User: A tyrosine on a strand, with a loop methionine nearby, marks this site on the MazE/toxin transcriptional modulator MazF from Cyanobacterium aponinum.

The target sequence is: MSDFDVFPRQGEIYLCRASKQSGDTKKRPVVVVSLDVRNQYSSTVLVVPFSSFIEGIENNPCRVLVKKGEGGLMVDSVAMADLITNIKKNYLESSVYGVISQSYLTKIQRAISLSMGVFL

The starting nanobody is: QVQLQESGGGLVQAGGSLRLSCAASGRTSDIINMGWFRQAPGKEREFVATINWVGGGTYYTDSVKGRFTISRDNAKNTVYLQMNSLKPDDTAVYYCAAILRGRGGNVFDPDSYYWGQGTQVTVSS

Numbering is sequential along each chain, not an antibody scheme. What does Arg101Ser in the binder's CDR3 loop do?

Reply: Every structure and outcome here is predicted from modeled complexes, not measured. Arg101 forms a salt bridge with target Glu12, hydrogen-bonds to the target's Phe7 backbone and rests against its Phe4 and Val96, close to its like-charged Arg9. With serine, computed binding goes down sharply, and no reliable pose emerges. Serine probably lacks the necessary reach and charge.

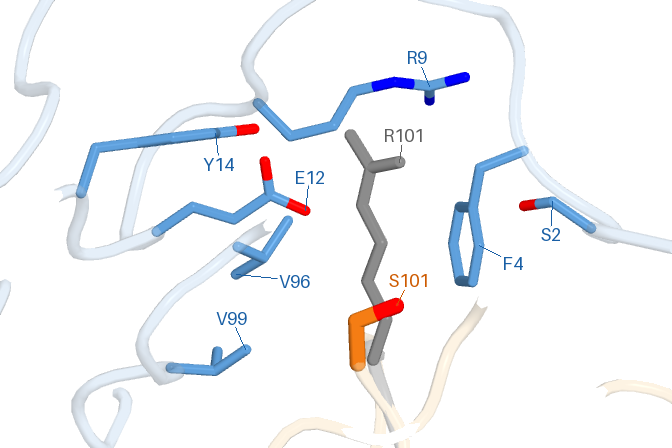
Arg101Ser is overlaid on the earlier pose, with the old side chain gray, the new one orange and target residues, including Glu12 and Val96, blue. Each close-up shows one of several predicted models, with close polar atoms joined by dashes; the description keeps to bonds found in a majority of the models.

User: What about Arg101Phe/Gly104Ser/Asn106Leu?

Reply: Besides the salt-bridging arginine, this replaces Gly104, which grazes target Val99 and Ile100, and Asn106, which hydrogen-bonds to the target's Lys68 backbone and touches its Gly69 and Glu70. Computed binding falls steeply, leaving the placement uncertain. Losing two polar contacts to hydrophobic side chains may be responsible.

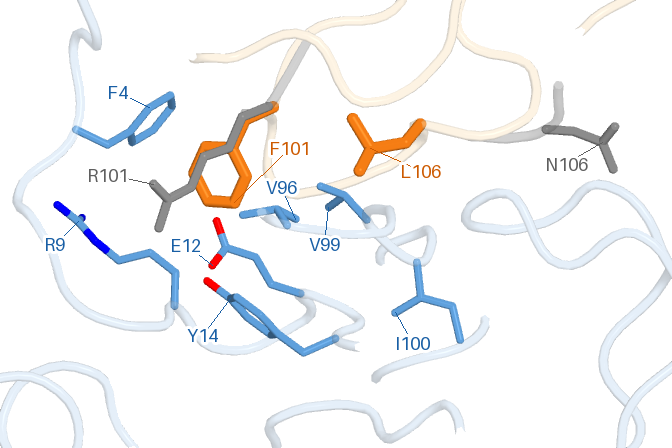
Arg101Phe/Asn106Leu is overlaid on the earlier pose near target Glu12, Val96 and Val99.

User: And Gly102Asp/Asn106Asp?

Reply: Gly102 brushes target Val99, while Asn106 holds the target's Lys68 backbone. Computed binding goes far down, with no dependable pose. The added negative charges might be repelled by target Glu70.

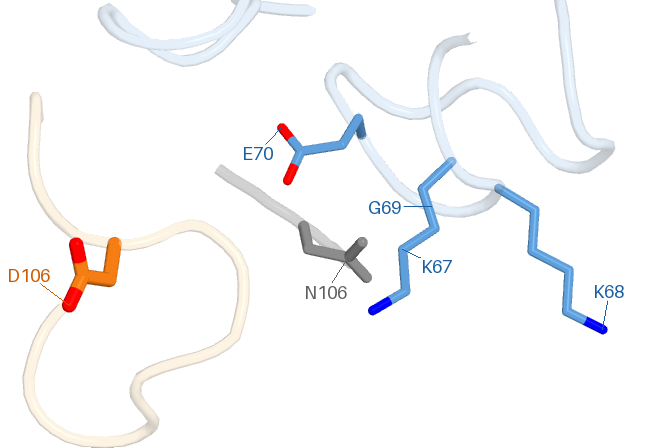
Asn106Asp is overlaid on the earlier pose beside target Lys68, Gly69 and Glu70.

User: How does Ile32Val/Arg103Asn/Phe108Leu fare?

Reply: Ile32 in CDR1 lies against target Val96 and Gly98. In CDR3, Arg103 skims target Val99, and Phe108 covers target Lys68 and Gly69. Computed binding goes down. Val32 keeps only target Val96, and Leu108 trades target Gly69 for Met74, so the smaller side chains may fit less snugly.

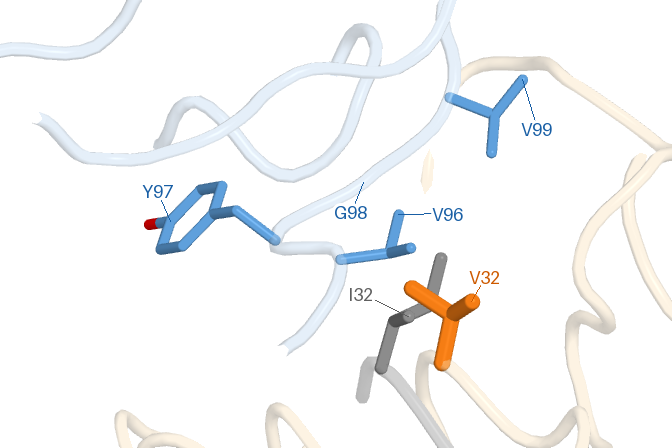
Ile32Val is shown with target Val96 through Val99.

User: What happens with Asn52Ser/Gly55Leu/Arg101Leu?

Reply: In CDR2, Asn52 leans on target Tyr97 and hydrogen-bonds to its backbone, while Gly55 has no steady partner. Arg101 pairs with target Glu12. There is a large drop in computed binding, and no convincing pose. Losing the arginine could be enough to explain it.

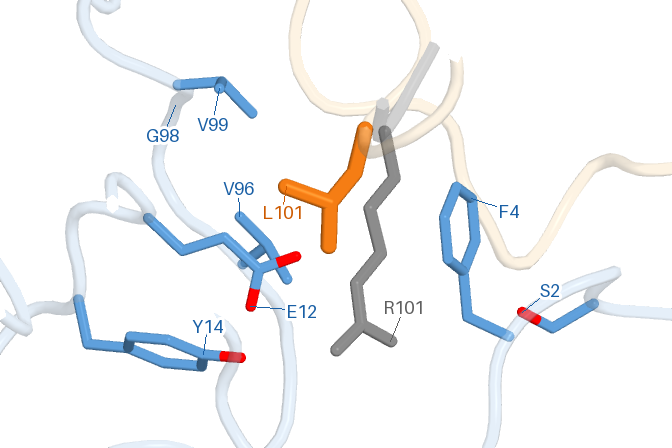
Arg101Leu is overlaid on the earlier pose near target Phe4, Glu12 and Tyr14.

User: And Tyr59Leu alone?

Reply: Tyr59 in CDR2 hydrogen-bonds to target Lys68 and contacts target Met74. Computed binding goes up, making this the working design. Leu59 keeps the methionine contact, binder Thr50 loses it, and binder Val54 reaches target Tyr97. Nonpolar contact with the methionine seems to matter more here than the lysine bond.

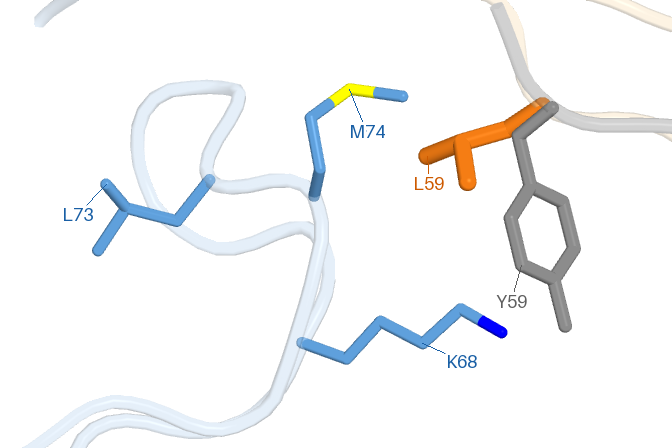
Tyr59Leu is shown with target Lys68, Leu73 and Met74.

User: What does Asn52Asp/Arg101Lys do?

Reply: Asn52 bonds to the target's Tyr97 backbone, and Arg101 now engages target Tyr14 as well as Phe7, Glu12 and Val96. Computed binding drops heavily, without a trustworthy pose. Lysine keeps the charge but lacks arginine's spread of hydrogen-bond donors, and aspartate lacks asparagine's donor, so either could be at fault.

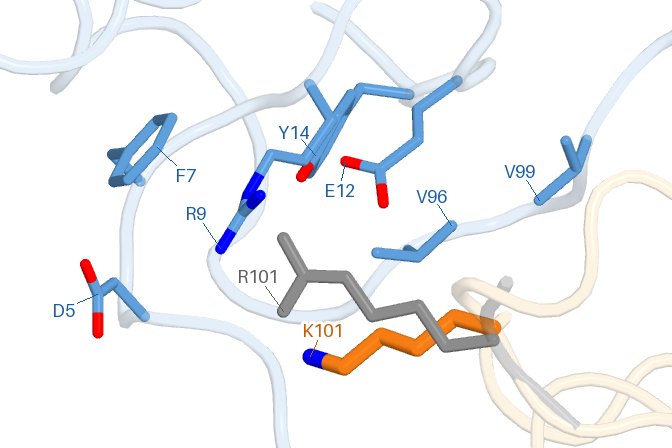
Arg101Lys is overlaid on the earlier pose near target Phe7, Glu12 and Tyr14.

User: How about Arg27Asp/Gly105Thr/Asn106Tyr?

Reply: Arg27 in CDR1 makes no lasting contact. Gly105 forms backbone-to-backbone hydrogen bonds with target Gly71 and Val99, and Asn106 lies along target Lys68 to Glu70. Computed binding goes down. The pose shifts, none of the new residues holds the target, and Arg101 loses its bond to target Phe7. Added bulk probably unseats CDR3.

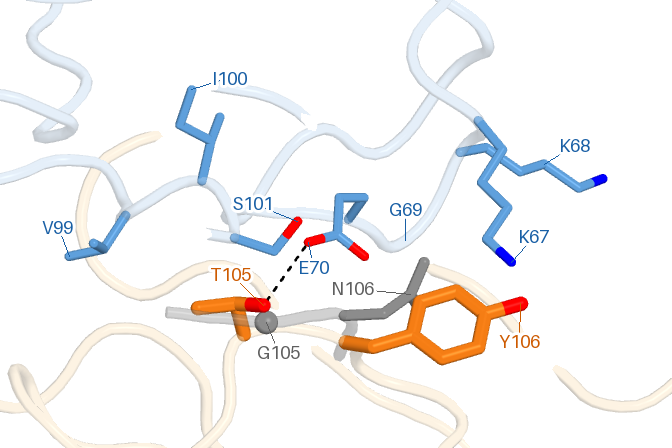
Gly105Thr/Asn106Tyr is shown with target Lys68, Glu70 and Val99.

User: And Gly57Asp/Thr58Met?

Reply: Both CDR2 residues only graze target Met74. The pair sends computed binding up and joins Leu59 in the working design. Asp57 settles against target Met74 and Tyr97 and hydrogen-bonds to the tyrosine, which binder Val54 releases. Met58 stays peripheral. The contacts suggest aspartate fills unused space, though neither substitution is isolated.

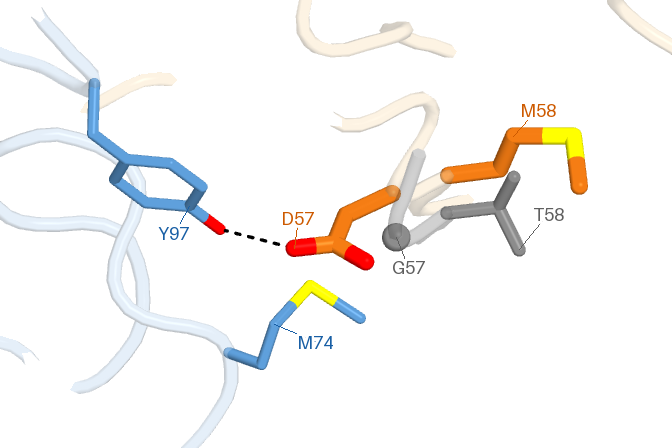
Gly57Asp/Thr58Met is shown with target Met74 and Tyr97.

User: What does Leu59Tyr do in this setting?

Reply: Leu59 sits against target Met74. With tyrosine restored, computed binding goes down. Tyr59 bonds to target Lys68 but leaves the methionine to binder Thr50, again suggesting that the lysine bond is a poor trade.

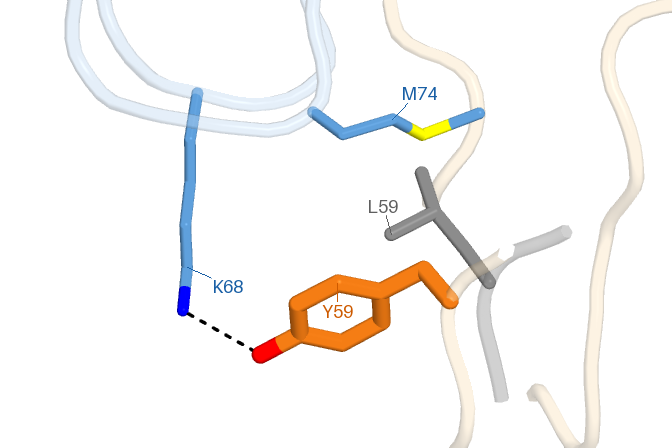
Leu59Tyr is shown with target Lys68 and Met74.

User: What about Asn33Val/Asn52Phe/Gly102Phe?

Reply: Asn33 in CDR1 brushes target Tyr97, Asn52 bonds to that residue's backbone, and Gly102 skims target Val99. Computed binding plunges, and the binder cannot be placed reliably. The lost bond or crowding by the new rings could explain it.

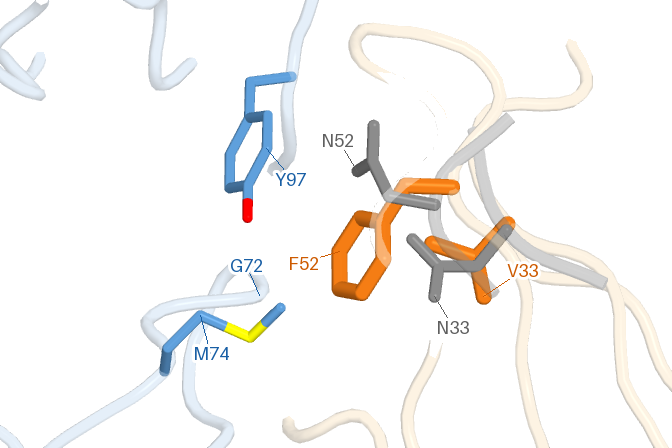
Asn33Val/Asn52Phe is shown with target Gly72, Met74 and Tyr97.

User: And Asn52Ile/Leu59Tyr/Arg103Lys?

Reply: Asn52 holds target Tyr97, Leu59 meets target Met74, and Arg103 hardly reaches target Val99. This design takes computed binding down. Tyr59 bonds to the target backbone from Gly72 to Met74, but Ile52 touches target Tyr97 without a hydrogen bond, which may outweigh that gain. Lys103 remains marginal.

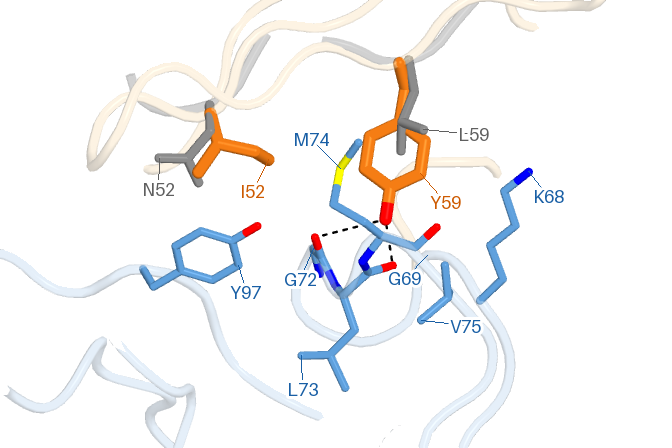
Asn52Ile/Leu59Tyr is shown with target Gly72, Met74 and Tyr97.

User: How does Asn33Ile/Gly105Tyr fare?

Reply: Asn33 lightly touches target Tyr97, and Gly105 bridges target Gly71 and Val99. Computed binding goes down a long way. Tyr105 keeps the backbone bonds and adds packing, Ile33 has no steady partner, and Asn106 switches its bond from target Lys68 to Glu70. These contacts do not explain so large a loss.

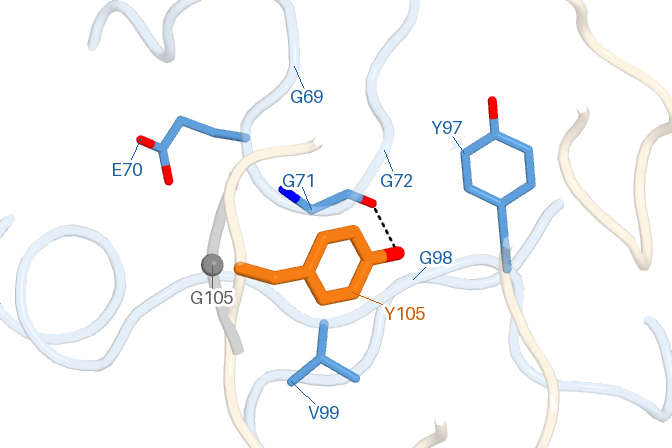
Gly105Tyr is shown with target Gly71, Gly72, Gly98 and Val99.

User: What happens with Asn33Tyr/Val54Ser/Leu59Tyr?

Reply: Asn33 grazes target Tyr97, Val54 rests on target Ser95, and Leu59 on target Met74. Computed binding goes up, and all three enter the working design. Tyr33 hydrogen-bonds to the target's Tyr97 backbone, while Ser54 makes only faint contact. Tyr59 now lies against target Gly72 and Met74, bonding to the Gly72 backbone and to target Tyr97. The two new tyrosines may work together, but no substitution can be credited alone.

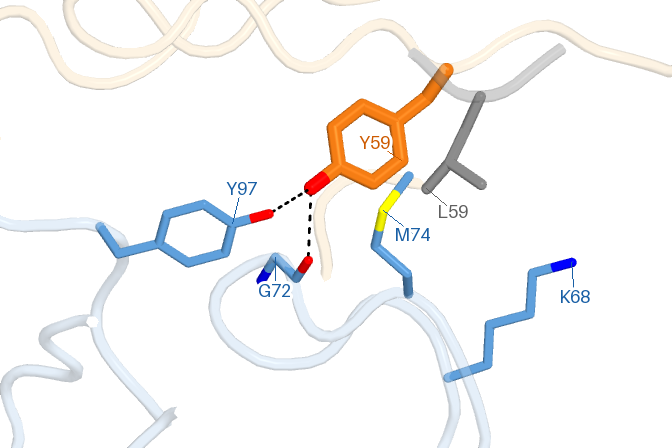
Leu59Tyr is shown with target Gly72, Met74 and Tyr97.

User: And Tyr33Ser/Asn52Asp/Tyr59Asn?

Reply: All three existing residues hydrogen-bond to target Tyr97. Computed binding falls sharply. The binder adopts a different pose, with Ser33 on target Met74, Asp52 in a salt bridge with target Lys68, and Asn59 scarcely engaged. The network around the target tyrosine probably sets the orientation.

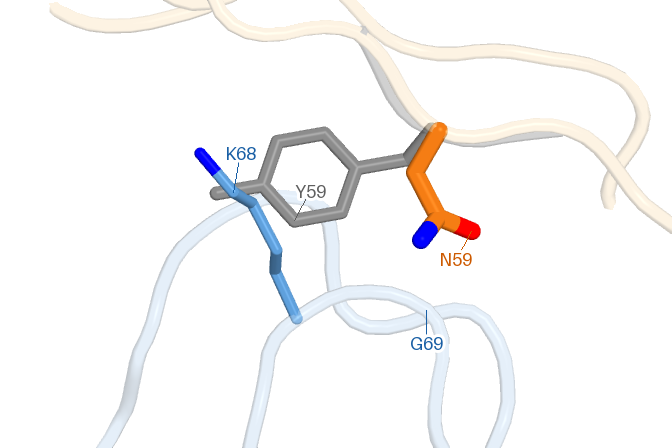
Tyr59Asn is shown near target Lys68 and Gly69, with the old binder overlaid on the new pose.

User: What does Arg103Ile/Gly105Ile do?

Reply: Arg103 skims target Val99, and Gly105 pairs with the backbones of target Gly71 and Val99. The result is far lower computed binding. Ile103 stays marginal and Ile105 keeps the backbone bonds, but Arg101 loses its bond to target Tyr14, and Asn106 swaps target Lys68 for Glu70. A branched side chain at 105 may strain the loop.

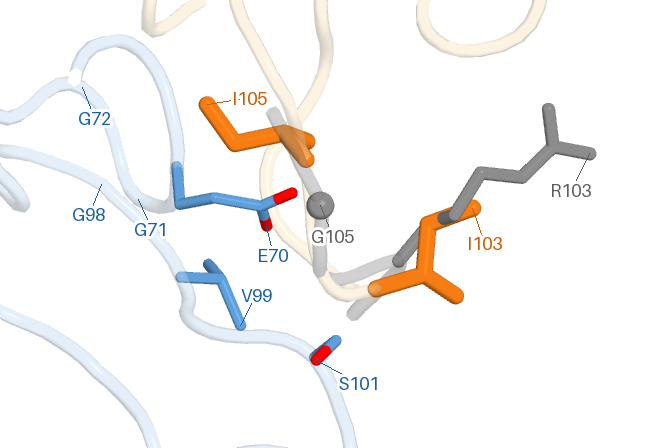
Arg103Ile/Gly105Ile is shown with target Glu70, Gly71 and Val99.

User: How about Ser29Tyr/Arg101Tyr/Gly105Val?

Reply: Ser29 in CDR1 has no stable contact, Arg101 engages target Asp5, Phe7, Glu12, Tyr14 and Val96, and Gly105 links target Gly71 and Val99. Computed binding goes down steeply. Tyr29 brushes target Met1, Tyr101 offers target Glu12 a hydrogen bond instead of a salt bridge, and Val105 loses the bond to target Val99. Both CDR3 substitutions plausibly contribute.

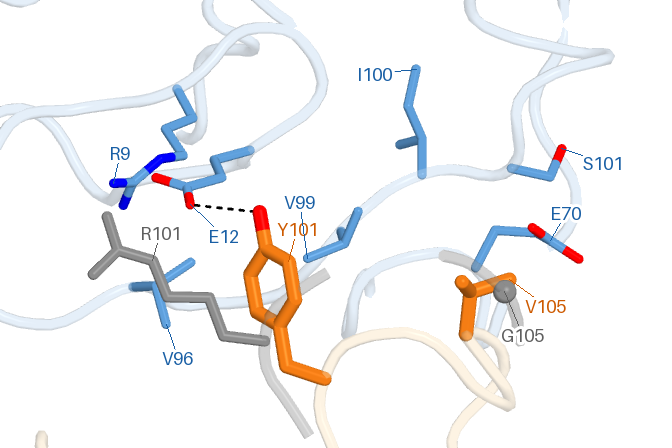
Arg101Tyr/Gly105Val is shown with target Glu12, Val99 and Ile100.

User: Which design is best overall, and what does this target want?

Reply: The best carries Asn33Tyr/Val54Ser/Gly57Asp/Thr58Met, with position 59 back at tyrosine. Its computed binding is far above the start's, and its interface is confidently predicted.

Its sequence is: QVQLQESGGGLVQAGGSLRLSCAASGRTSDIIYMGWFRQAPGKEREFVATINWSGGDMYYTDSVKGRFTISRDNAKNTVYLQMNSLKPDDTAVYYCAAILRGRGGNVFDPDSYYWGQGTQVTVSS

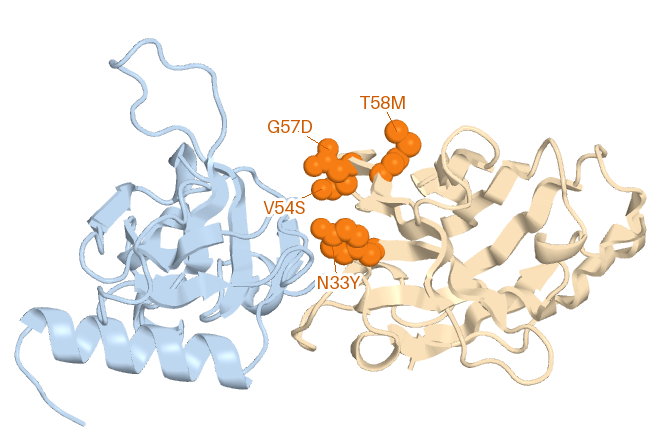
The whole final complex shows the target in pale blue, the binder in pale orange and the side chains that differ from the start as orange spheres.

In CDR3, the predictions favor arginine at 101, long and charged enough to engage target Glu12 and the nearby backbone. They also favor glycine at 105 and asparagine at 106, which, with binder Val107 and Phe108, follow the target loop from Lys68 to Gly71.

Around target Tyr97, they favor hydrogen-bonding side chains: binder Tyr33, Asn52 and Asp57, with Ile32 against the neighboring target Val96. Position 59 does best touching target Met74. Leucine wins the direct comparisons there, while tyrosine succeeds alongside Tyr33 and Ser54.

The predictions argue against replacing Arg101, Asn52 or Asn106, or adding bulk at 105, although among these only Arg101 is tested alone. Extra contacts do not by themselves raise computed binding: the gains come from CDR1 and CDR2, with CDR3 left intact.